Substitutions in a minibinder against an ester cyclase

The target is an ester cyclase from a Solirubrobacterales bacterium.

Target sequence: MSSTINSSIDVALRTQLDYYGEGRYDLAEEVVTADYVDHEAPPGTPAGPEGANAVLRWLRGAFNDLSYQVKDAFGDGDRVAIRLITRGTHTGEFMGKPATGRSFEMEAIHLYRIENGRVAEHWAKRDDLALAHQIGLFE

Starting binder sequence: MIKFRNIEEIRDFLRDFFENFDKEEMVAAIKSMSEEEREEYLKELRRDMRSMIKFVRSNPDLTDEEFEELMEEIEIMFLILFRLAYPML

The two are predicted to dock like this:
């Protein structure tokens, strides 16, 4: 039980920090399952590594220095929750707004379901209004 | 481009949105779009956002409190709509 929980936390942290946090497109098949579902991705996003890379491309296209600072990580069975601070600079188009060069800092919670050493599902809750105000989305 | 004659029309629009928004219906509509249709939808959404915000900002009759409350509702509505088409950070 304890070692399984620690292993699941390690998988989630690698996905969050190495894959998303370093823009490692080459890791997609190692970190997510073939049928991976990102519940936060737009409708029509492909399942699996193809979909994960589509999301990553979009994220880094808008914020090319996107980074994460983990504040808490804990798990129960195959579920892992990570509370973190997301940081980035608005360097590309985001929600129709051209790059502003402004930086943001946003707290988020990411929830992962781990299956056979890879992420099978992802959910998140984040402070999108704080992000929007910091980059001037409504200006 | 969406147009409003007065602030009360905006309040009615927002009330209708928050009372009747059907996430599953909107997700289905977006899922049925081609990539080109989705891009056009997003451009229209941003155009409508800017038009609505401009109208509110130019209105001389709002108190500061009324303005802030109205802007927050507008911002939340558009964030909900944008999130349907954009991935999580």
């Amino acid at each position: 039980m304890s070692s399984t929980i620690n292993s699941s936390i390690d998988v989630a942290l690698r996905t969050q920090l190495d894959y998303y946090g370093e823009g490692r497109y080459d890791l997609a098949e190692e970190v997510v399952t073939a049928d991976y579902v990102d519940h936060e991705a737009p409708p029509g996003t492909p399942a699996g590594p193809e979909g994960a890379n589509a999301v990553l491309r979009w994220l880094r296209g808008a914020f090319n220095d996107l980074s994460y600072q983990v504040k808490d990580a804990f798990g129960d069975g195959d579920r892992v929750a990570i509370r973190l601070i997301t940081r980035g600079t608005h360097t590309g188009e985001f929600m129709g707004k051209p790059a502003t060069g402004r930086s943001f800092e946003m707290e988020a919670i990411h929830l992962y379901r781990i299956e056979n050493g890879r992420v099978a599902e992802h959910w998140a809750k984040r402070d999108d209004l704080a992000l929007a105000h910091q980059i001037g989305l409504f200006e | 481009m969406i147009k409003f004659r007065n602030i009360e029309e905006i309040r009615d629009f927002l009330r209708d949105f928050f009372e009747n928004f059907d996430k599953e219906e909107m997700v289905a509509a977006i899922k049925s779009m081609s990539e080109e249709e989705r891009e056009e939808y997003l451009k229209e959404l941003r155009r409508d956002m800017r038009s609505m915000i401009k109208f509110v900002r130019s209105n001389p009759d709002l108190t500061d409190e009324e303005f802030e409350e109205l802007m927050e509702e507008i911002e939340i509505m558009f964030l909900i709509l944008f999130r349907l088409a954009y991935p999580m950070l």

Every structure and binding effect described here is a computed prediction, and none has been measured.

1. Is the binder substitution L89P predicted to strengthen or weaken binding? It is predicted to strengthen it. Leucine, the last residue of the binder's tail, lies among the target's hydrophobic L59, F63, F104, M106 and L131. Proline trades M106 for the target's L66 and F94, and gains a backbone hydrogen bond to target R126. Its compact ring may suit this pocket while steadying the tail. This mutant becomes the incumbent, the best design so far, on which the next is built.

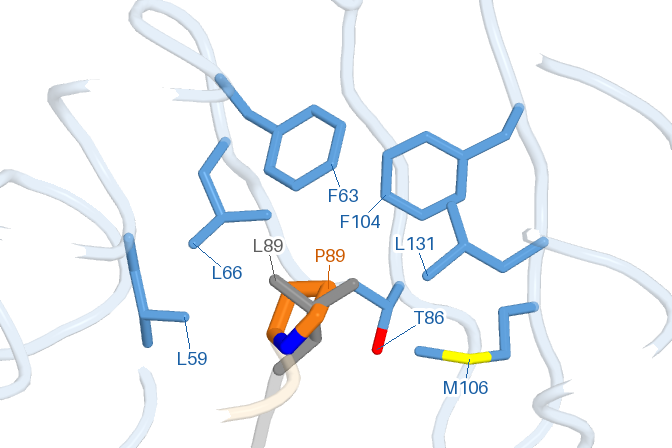
L89P among target L59, F63, L66, F104, M106 and L131, with the old side chain gray, the new one orange and target residues blue. Here and below, any dashes link polar atoms that lie close in one sampled model; the text follows the consensus of the predictions, so the two can differ.

2. How does R38L, in the binder's third helix, compare with the incumbent? Predicted binding is about the same. Arginine donates a hydrogen bond to the backbone of target P43, whereas leucine makes no lasting contact. That bond seems dispensable, perhaps because water can replace it. The incumbent stays.

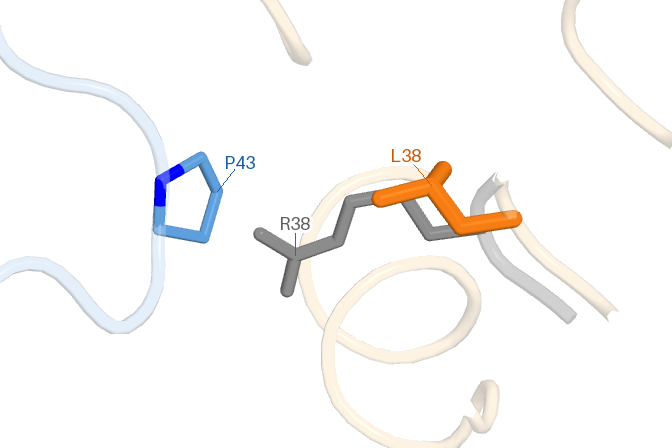
R38L beside target P43.

3. True or false: V27D and L42V together change binding very little? False; predicted binding improves. In the binder's second helix, aspartate rests against target P43 just as valine did. In the third, V42 grazes the target's M95 and G96, where leucine had no steady contact, and binder K31 now also reaches target G44. These small shifts do not clearly explain the gain, and neither substitution can be credited alone. Both are carried forward.

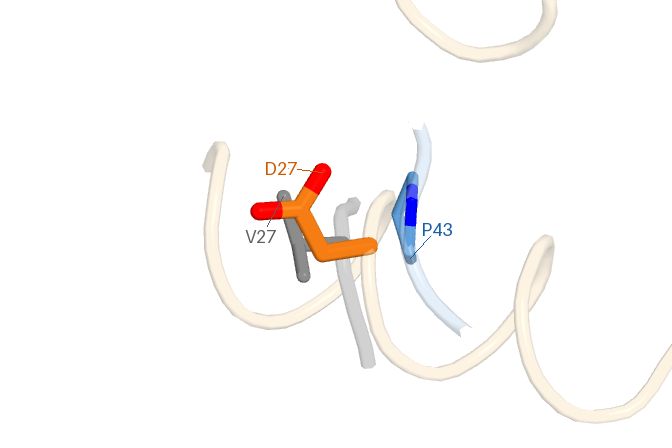
V27D beside target P43.

4. Should we expect R46W with I53R, both in the binder's third helix, to tighten or loosen binding? The prediction is looser binding. Binder R46 hydrogen bonds to the backbone of target L137 and E139. Tryptophan gives up those bonds for one to the backbone of target M95. Meanwhile, binder I53 lies against target F138, which its arginine replacement only brushes. Either loss could matter, and neither substitution is kept.

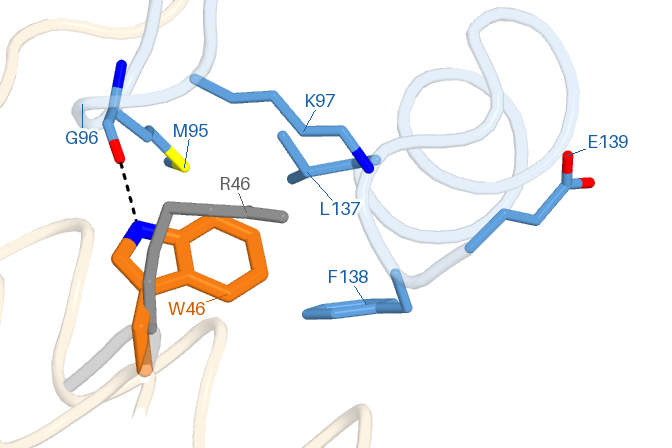
R46W among target M95, G96, K97, L137, F138 and E139.

5. How does a mutant carrying E75L and Y86F bind beside the incumbent? It is predicted to bind far more weakly. In the binder's fourth helix, E75 hydrogen bonds to target H133 and touches F138; leucine retains only F138. In the tail, phenylalanine lacks the hydroxyl of Y86 and loses its hydrogen bond to the backbone of target G96, along with contact to F94. This mutant alone cannot tell us which substitution costs more, and it is set aside.

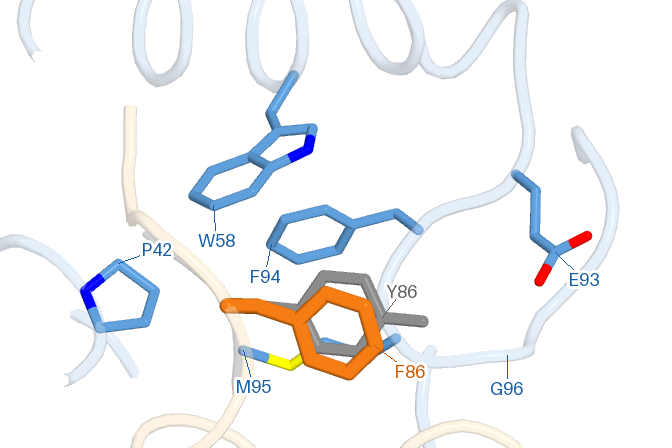
Y86F near target P42, W58, E93, F94, M95 and G96.

6. True or false: Y86F on its own makes little difference? True, according to the prediction. The ring still touches target M95, and losing the target's G96 and F94 has little apparent cost. The previous mutant's large drop therefore probably comes from E75L, though the pair could interact. The incumbent keeps its tyrosine.

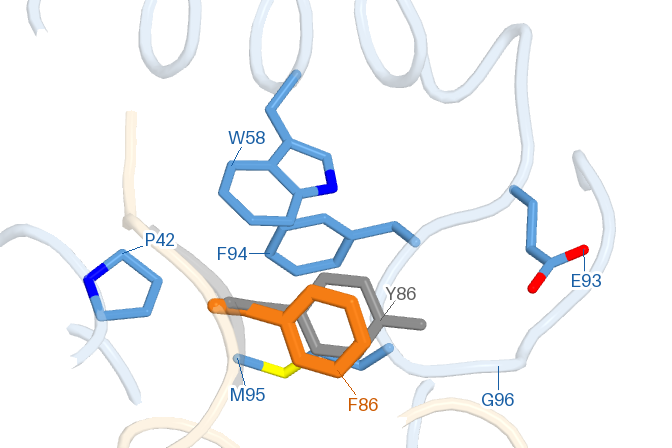
Y86F with target P42, W58, E93, F94, M95 and G96.

7. Does R46W alone strengthen or weaken predicted binding? It weakens it. Tryptophan touches the target's G96, K97 and L137, bonds to the backbone of M95, and removes a positive charge from beside K97. Yet it forfeits arginine's hydrogen bonds to the backbone of target L137 and E139. A long, flexible donor that reaches those carbonyls seems to be worth the nearby like charge. R46 stays.

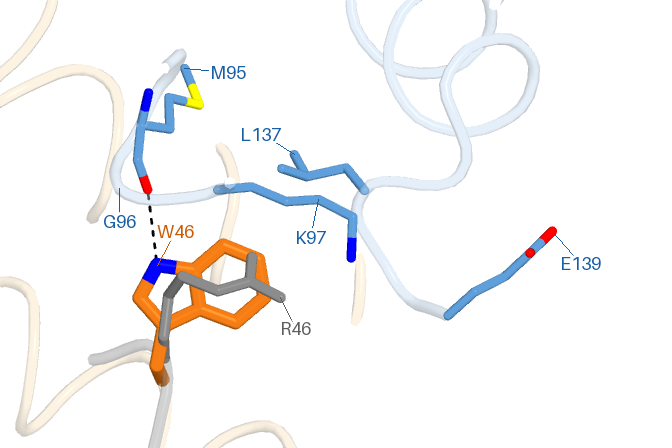
R46W among target M95, G96, K97, L137 and E139.

8. Where does the combination of R50A and P89F stand against the incumbent? Its modelled binding is weaker. Alanine removes a marginal contact between the binder's third helix and target E139. Phenylalanine occupies the hydrophobic pocket and keeps the backbone bond to target R126, exchanging the target's L66 for T86 and M106. Binder P87 loses target L59, however, and binder R38 loses its bond to P43. The larger ring may displace the tail, but R50A could contribute too. Neither is retained.

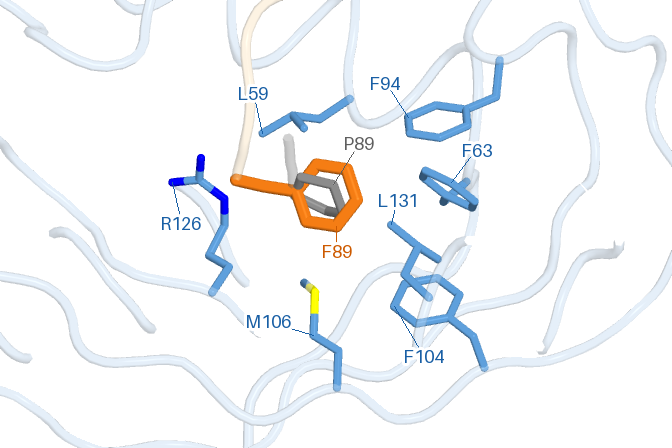
P89F among target L59, F63, F94, F104, M106, R126 and L131.

9. True or false: E75I leaves binding much as it is? False; predicted binding deteriorates sharply. Isoleucine keeps the contact with target F138 but loses H133 entirely, having no polar group to offer the histidine. With no second substitution to share the blame, this points to the glutamate's hydrogen bond as an important anchor. E75 remains.

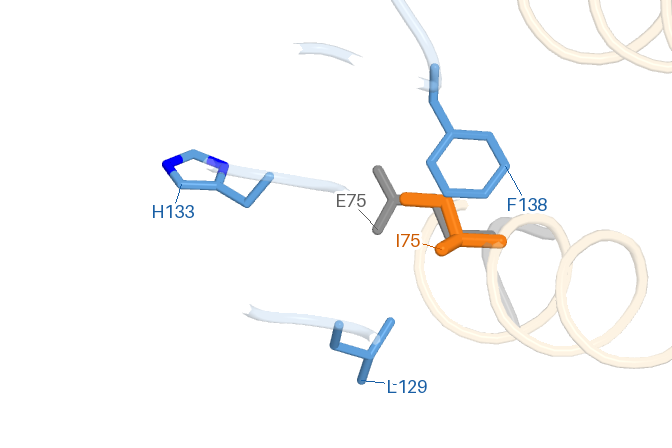
E75I near target L129, H133 and F138.

10. Are L79T and P89K together expected to help or hinder binding? They are expected to hinder it greatly. In the binder's fourth helix, the smaller, polar threonine keeps target D128 but loses L129 and F138. Lysine at the binder's tip abandons most of the hydrophobic pocket and the bond to target R126, instead forming a salt bridge with target D38 and a hydrogen bond to H122. The new polar pairings apparently cannot repay the lost hydrophobic burial, although the two substitutions' shares are unknown. Both are dropped.

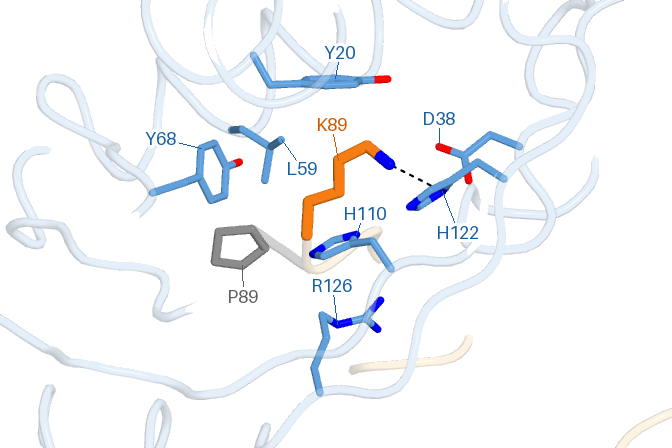
P89K among target Y20, D38, L59, Y68, H110, H122 and R126.

11. How does E72R bind relative to the incumbent? About equally well, in the prediction. Neither glutamate nor arginine at this position in the binder's fourth helix makes a sustained contact with the target, which probably explains why reversing the charge matters so little. The incumbent is unchanged.

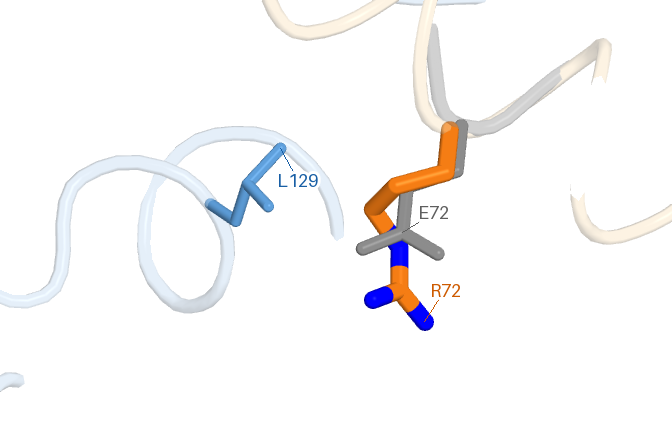
E72R near target L129.

12. True or false: L79I has little effect on binding? True; the computed effect is negligible. Isoleucine still meets the target's D128 and F138 while letting go of L129, and binder Y86 picks up a hydrogen bond to target E93. A hydrophobic side chain of the same size appears to serve here despite its different branching. L79 stays.

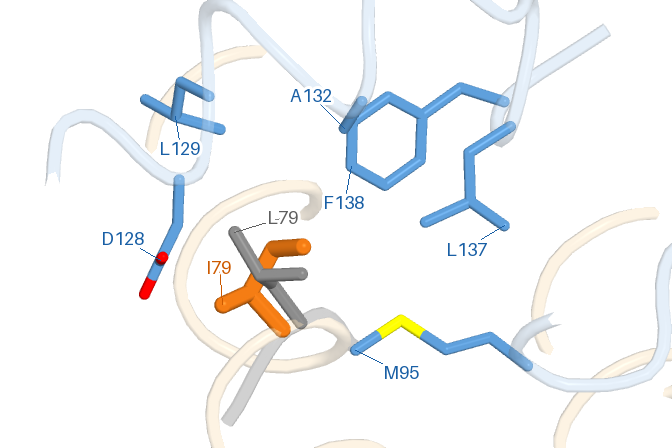
L79I among target M95, D128, L129, A132, L137 and F138.

13. Is E75A predicted to raise or lower affinity? To lower it. Alanine, like leucine and isoleucine before it, touches target F138 but cannot bond to H133. The drop is smaller than with isoleucine, for reasons the contacts do not settle, although binder Y86 does gain a hydrogen bond to the backbone of target M95. The glutamate is kept.

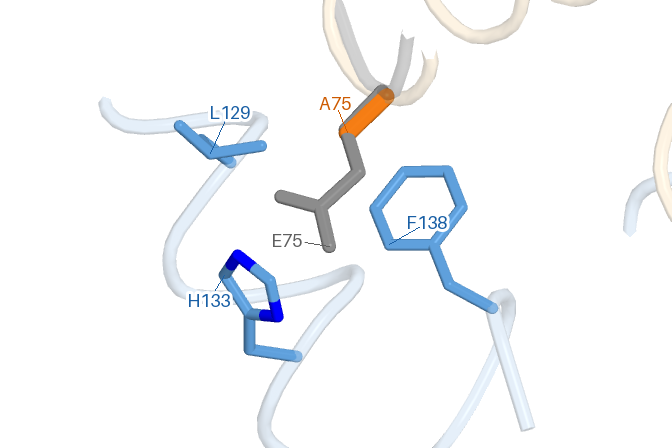
E75A near target L129, H133 and F138.

14. How does K31R measure up to the incumbent? Its predicted binding is essentially the same. From the binder's second helix, lysine lies across the target's P43 and G44, while arginine touches only P43. Neither forms a salt bridge, and the G44 contact seems to count for little. K31 is retained.

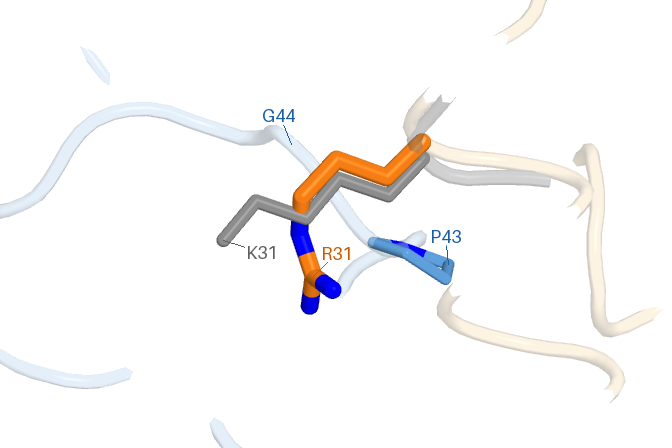
K31R beside target P43 and G44.

15. True or false: R83K hardly alters binding? False; binding is predicted to improve. Arginine, in the binder's fourth helix, forms a salt bridge with target E40 but sits close to the positively charged target R126. Lysine pairs with target D128 instead, and is no longer close to R126. Keeping a salt bridge while easing repulsion plausibly explains the gain, which comes even though binder Y86 loses its hold on target M95 and G96. This mutant becomes the incumbent.

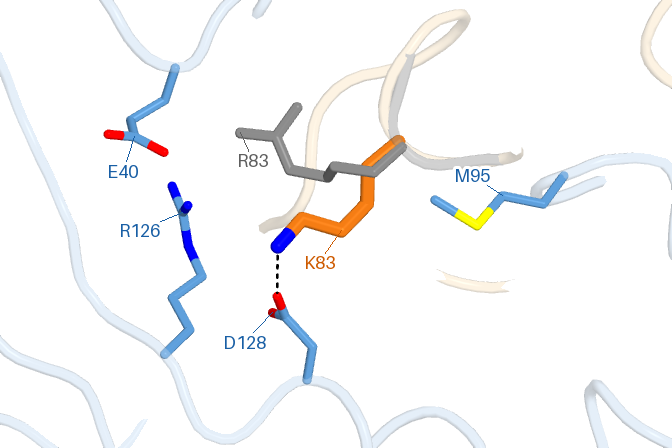
R83K among target E40, M95, R126 and D128.

16. With K83 in place, does R46W strengthen or weaken binding? It weakens predicted binding severely. Tryptophan now only skims target M95, and arginine's contacts with the target's G96, K97, L137 and E139 all disappear. The binder also loses contacts through K31, V42 and M88. The penalty may be larger this time because tryptophan makes no replacement hydrogen bond. R46 is retained.

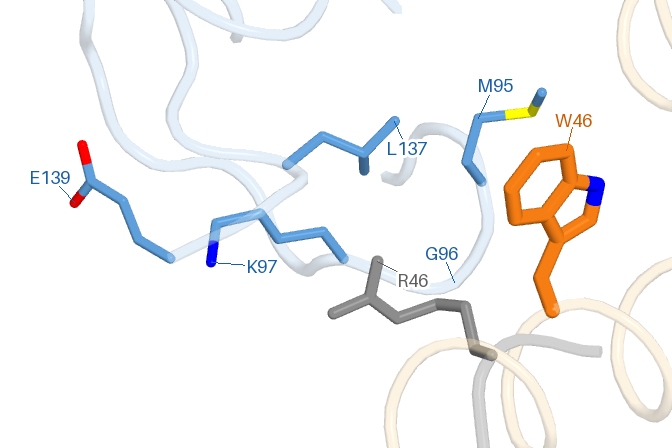
R46W with target M95, G96, K97, L137 and E139.

17. How does K31L compare with the incumbent? The two are expected to bind about equally. Leucine keeps target P43 and loses G44, as arginine did. Since a charged and an uncharged replacement both leave the prediction steady, this position seems to supply only modest surface contact. The incumbent stands.

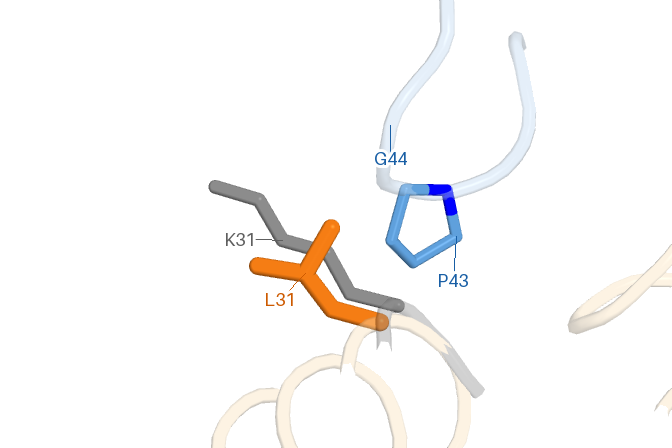
K31L beside target P43 and G44.

18. True or false: E75V changes binding very little? False; modelled binding deteriorates greatly. Valine holds on to target F138 and loses H133, while binder K31 slips off target P43 and binder M88 off L131. Every nonpolar replacement tried at position 75 loses the histidine, which suggests that the missing hydrogen bond is the common cause. The substitution is rejected.

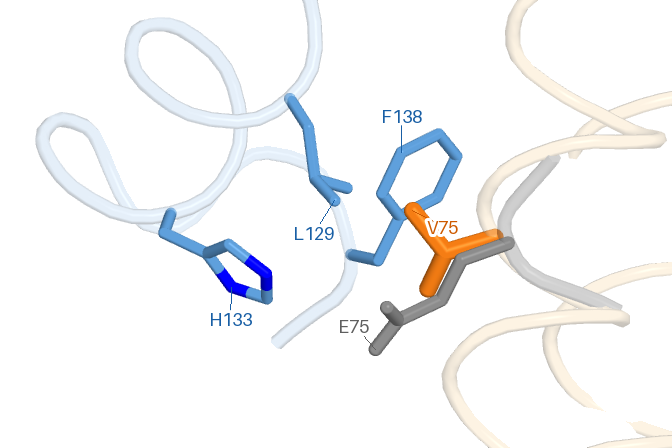
E75V near target L129, H133 and F138.

The best design overall is mutant 15, which carries V27D, L42V, R83K and L89P. It is predicted to bind far better than the starting design, and its interface is modelled with confidence.

Final binder sequence: MIKFRNIEEIRDFLRDFFENFDKEEMDAAIKSMSEEEREEYVKELRRDMRSMIKFVRSNPDLTDEEFEELMEEIEIMFLILFKLAYPMP

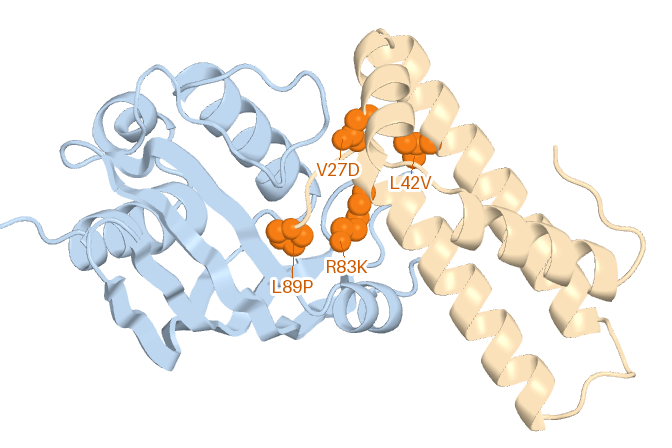
The final complex, with the target pale blue, the binder pale orange and the side chains that differ from the start as orange spheres.

What, then, does this target want from a binder? The predictions favor a compact, nonpolar residue at binder position 89, ideally proline among those tried, seated against the target's L59, F63, L66, F94, F104 and L131 with its backbone bonded to R126. Binder Y86, P87 and M88 extend that hydrophobic surface toward target V55, W58 and L131, while binder M49, I53 and F82 cover target F138, L137 and M95, although most of these go untested individually. At binder position 79, leucine and isoleucine do equally well.

The predictions also favor well-placed polar side chains on the binder: glutamate at 75 for target H133, arginine at 46 for the backbone of target L137 and E139, and lysine at 83 for target D128, clear of R126. Binder positions 31, 38 and 72 tolerate the changes tried, as does removal of the Y86 hydroxyl, and D27 and V42 are supported only as a pair. The clearest things to avoid are nonpolar residues at 75 and tryptophan at 46. Phenylalanine or lysine at 89, arginine at 53, alanine at 50 and threonine at 79 also call for caution, though each appears only in a double mutant with weaker predicted binding.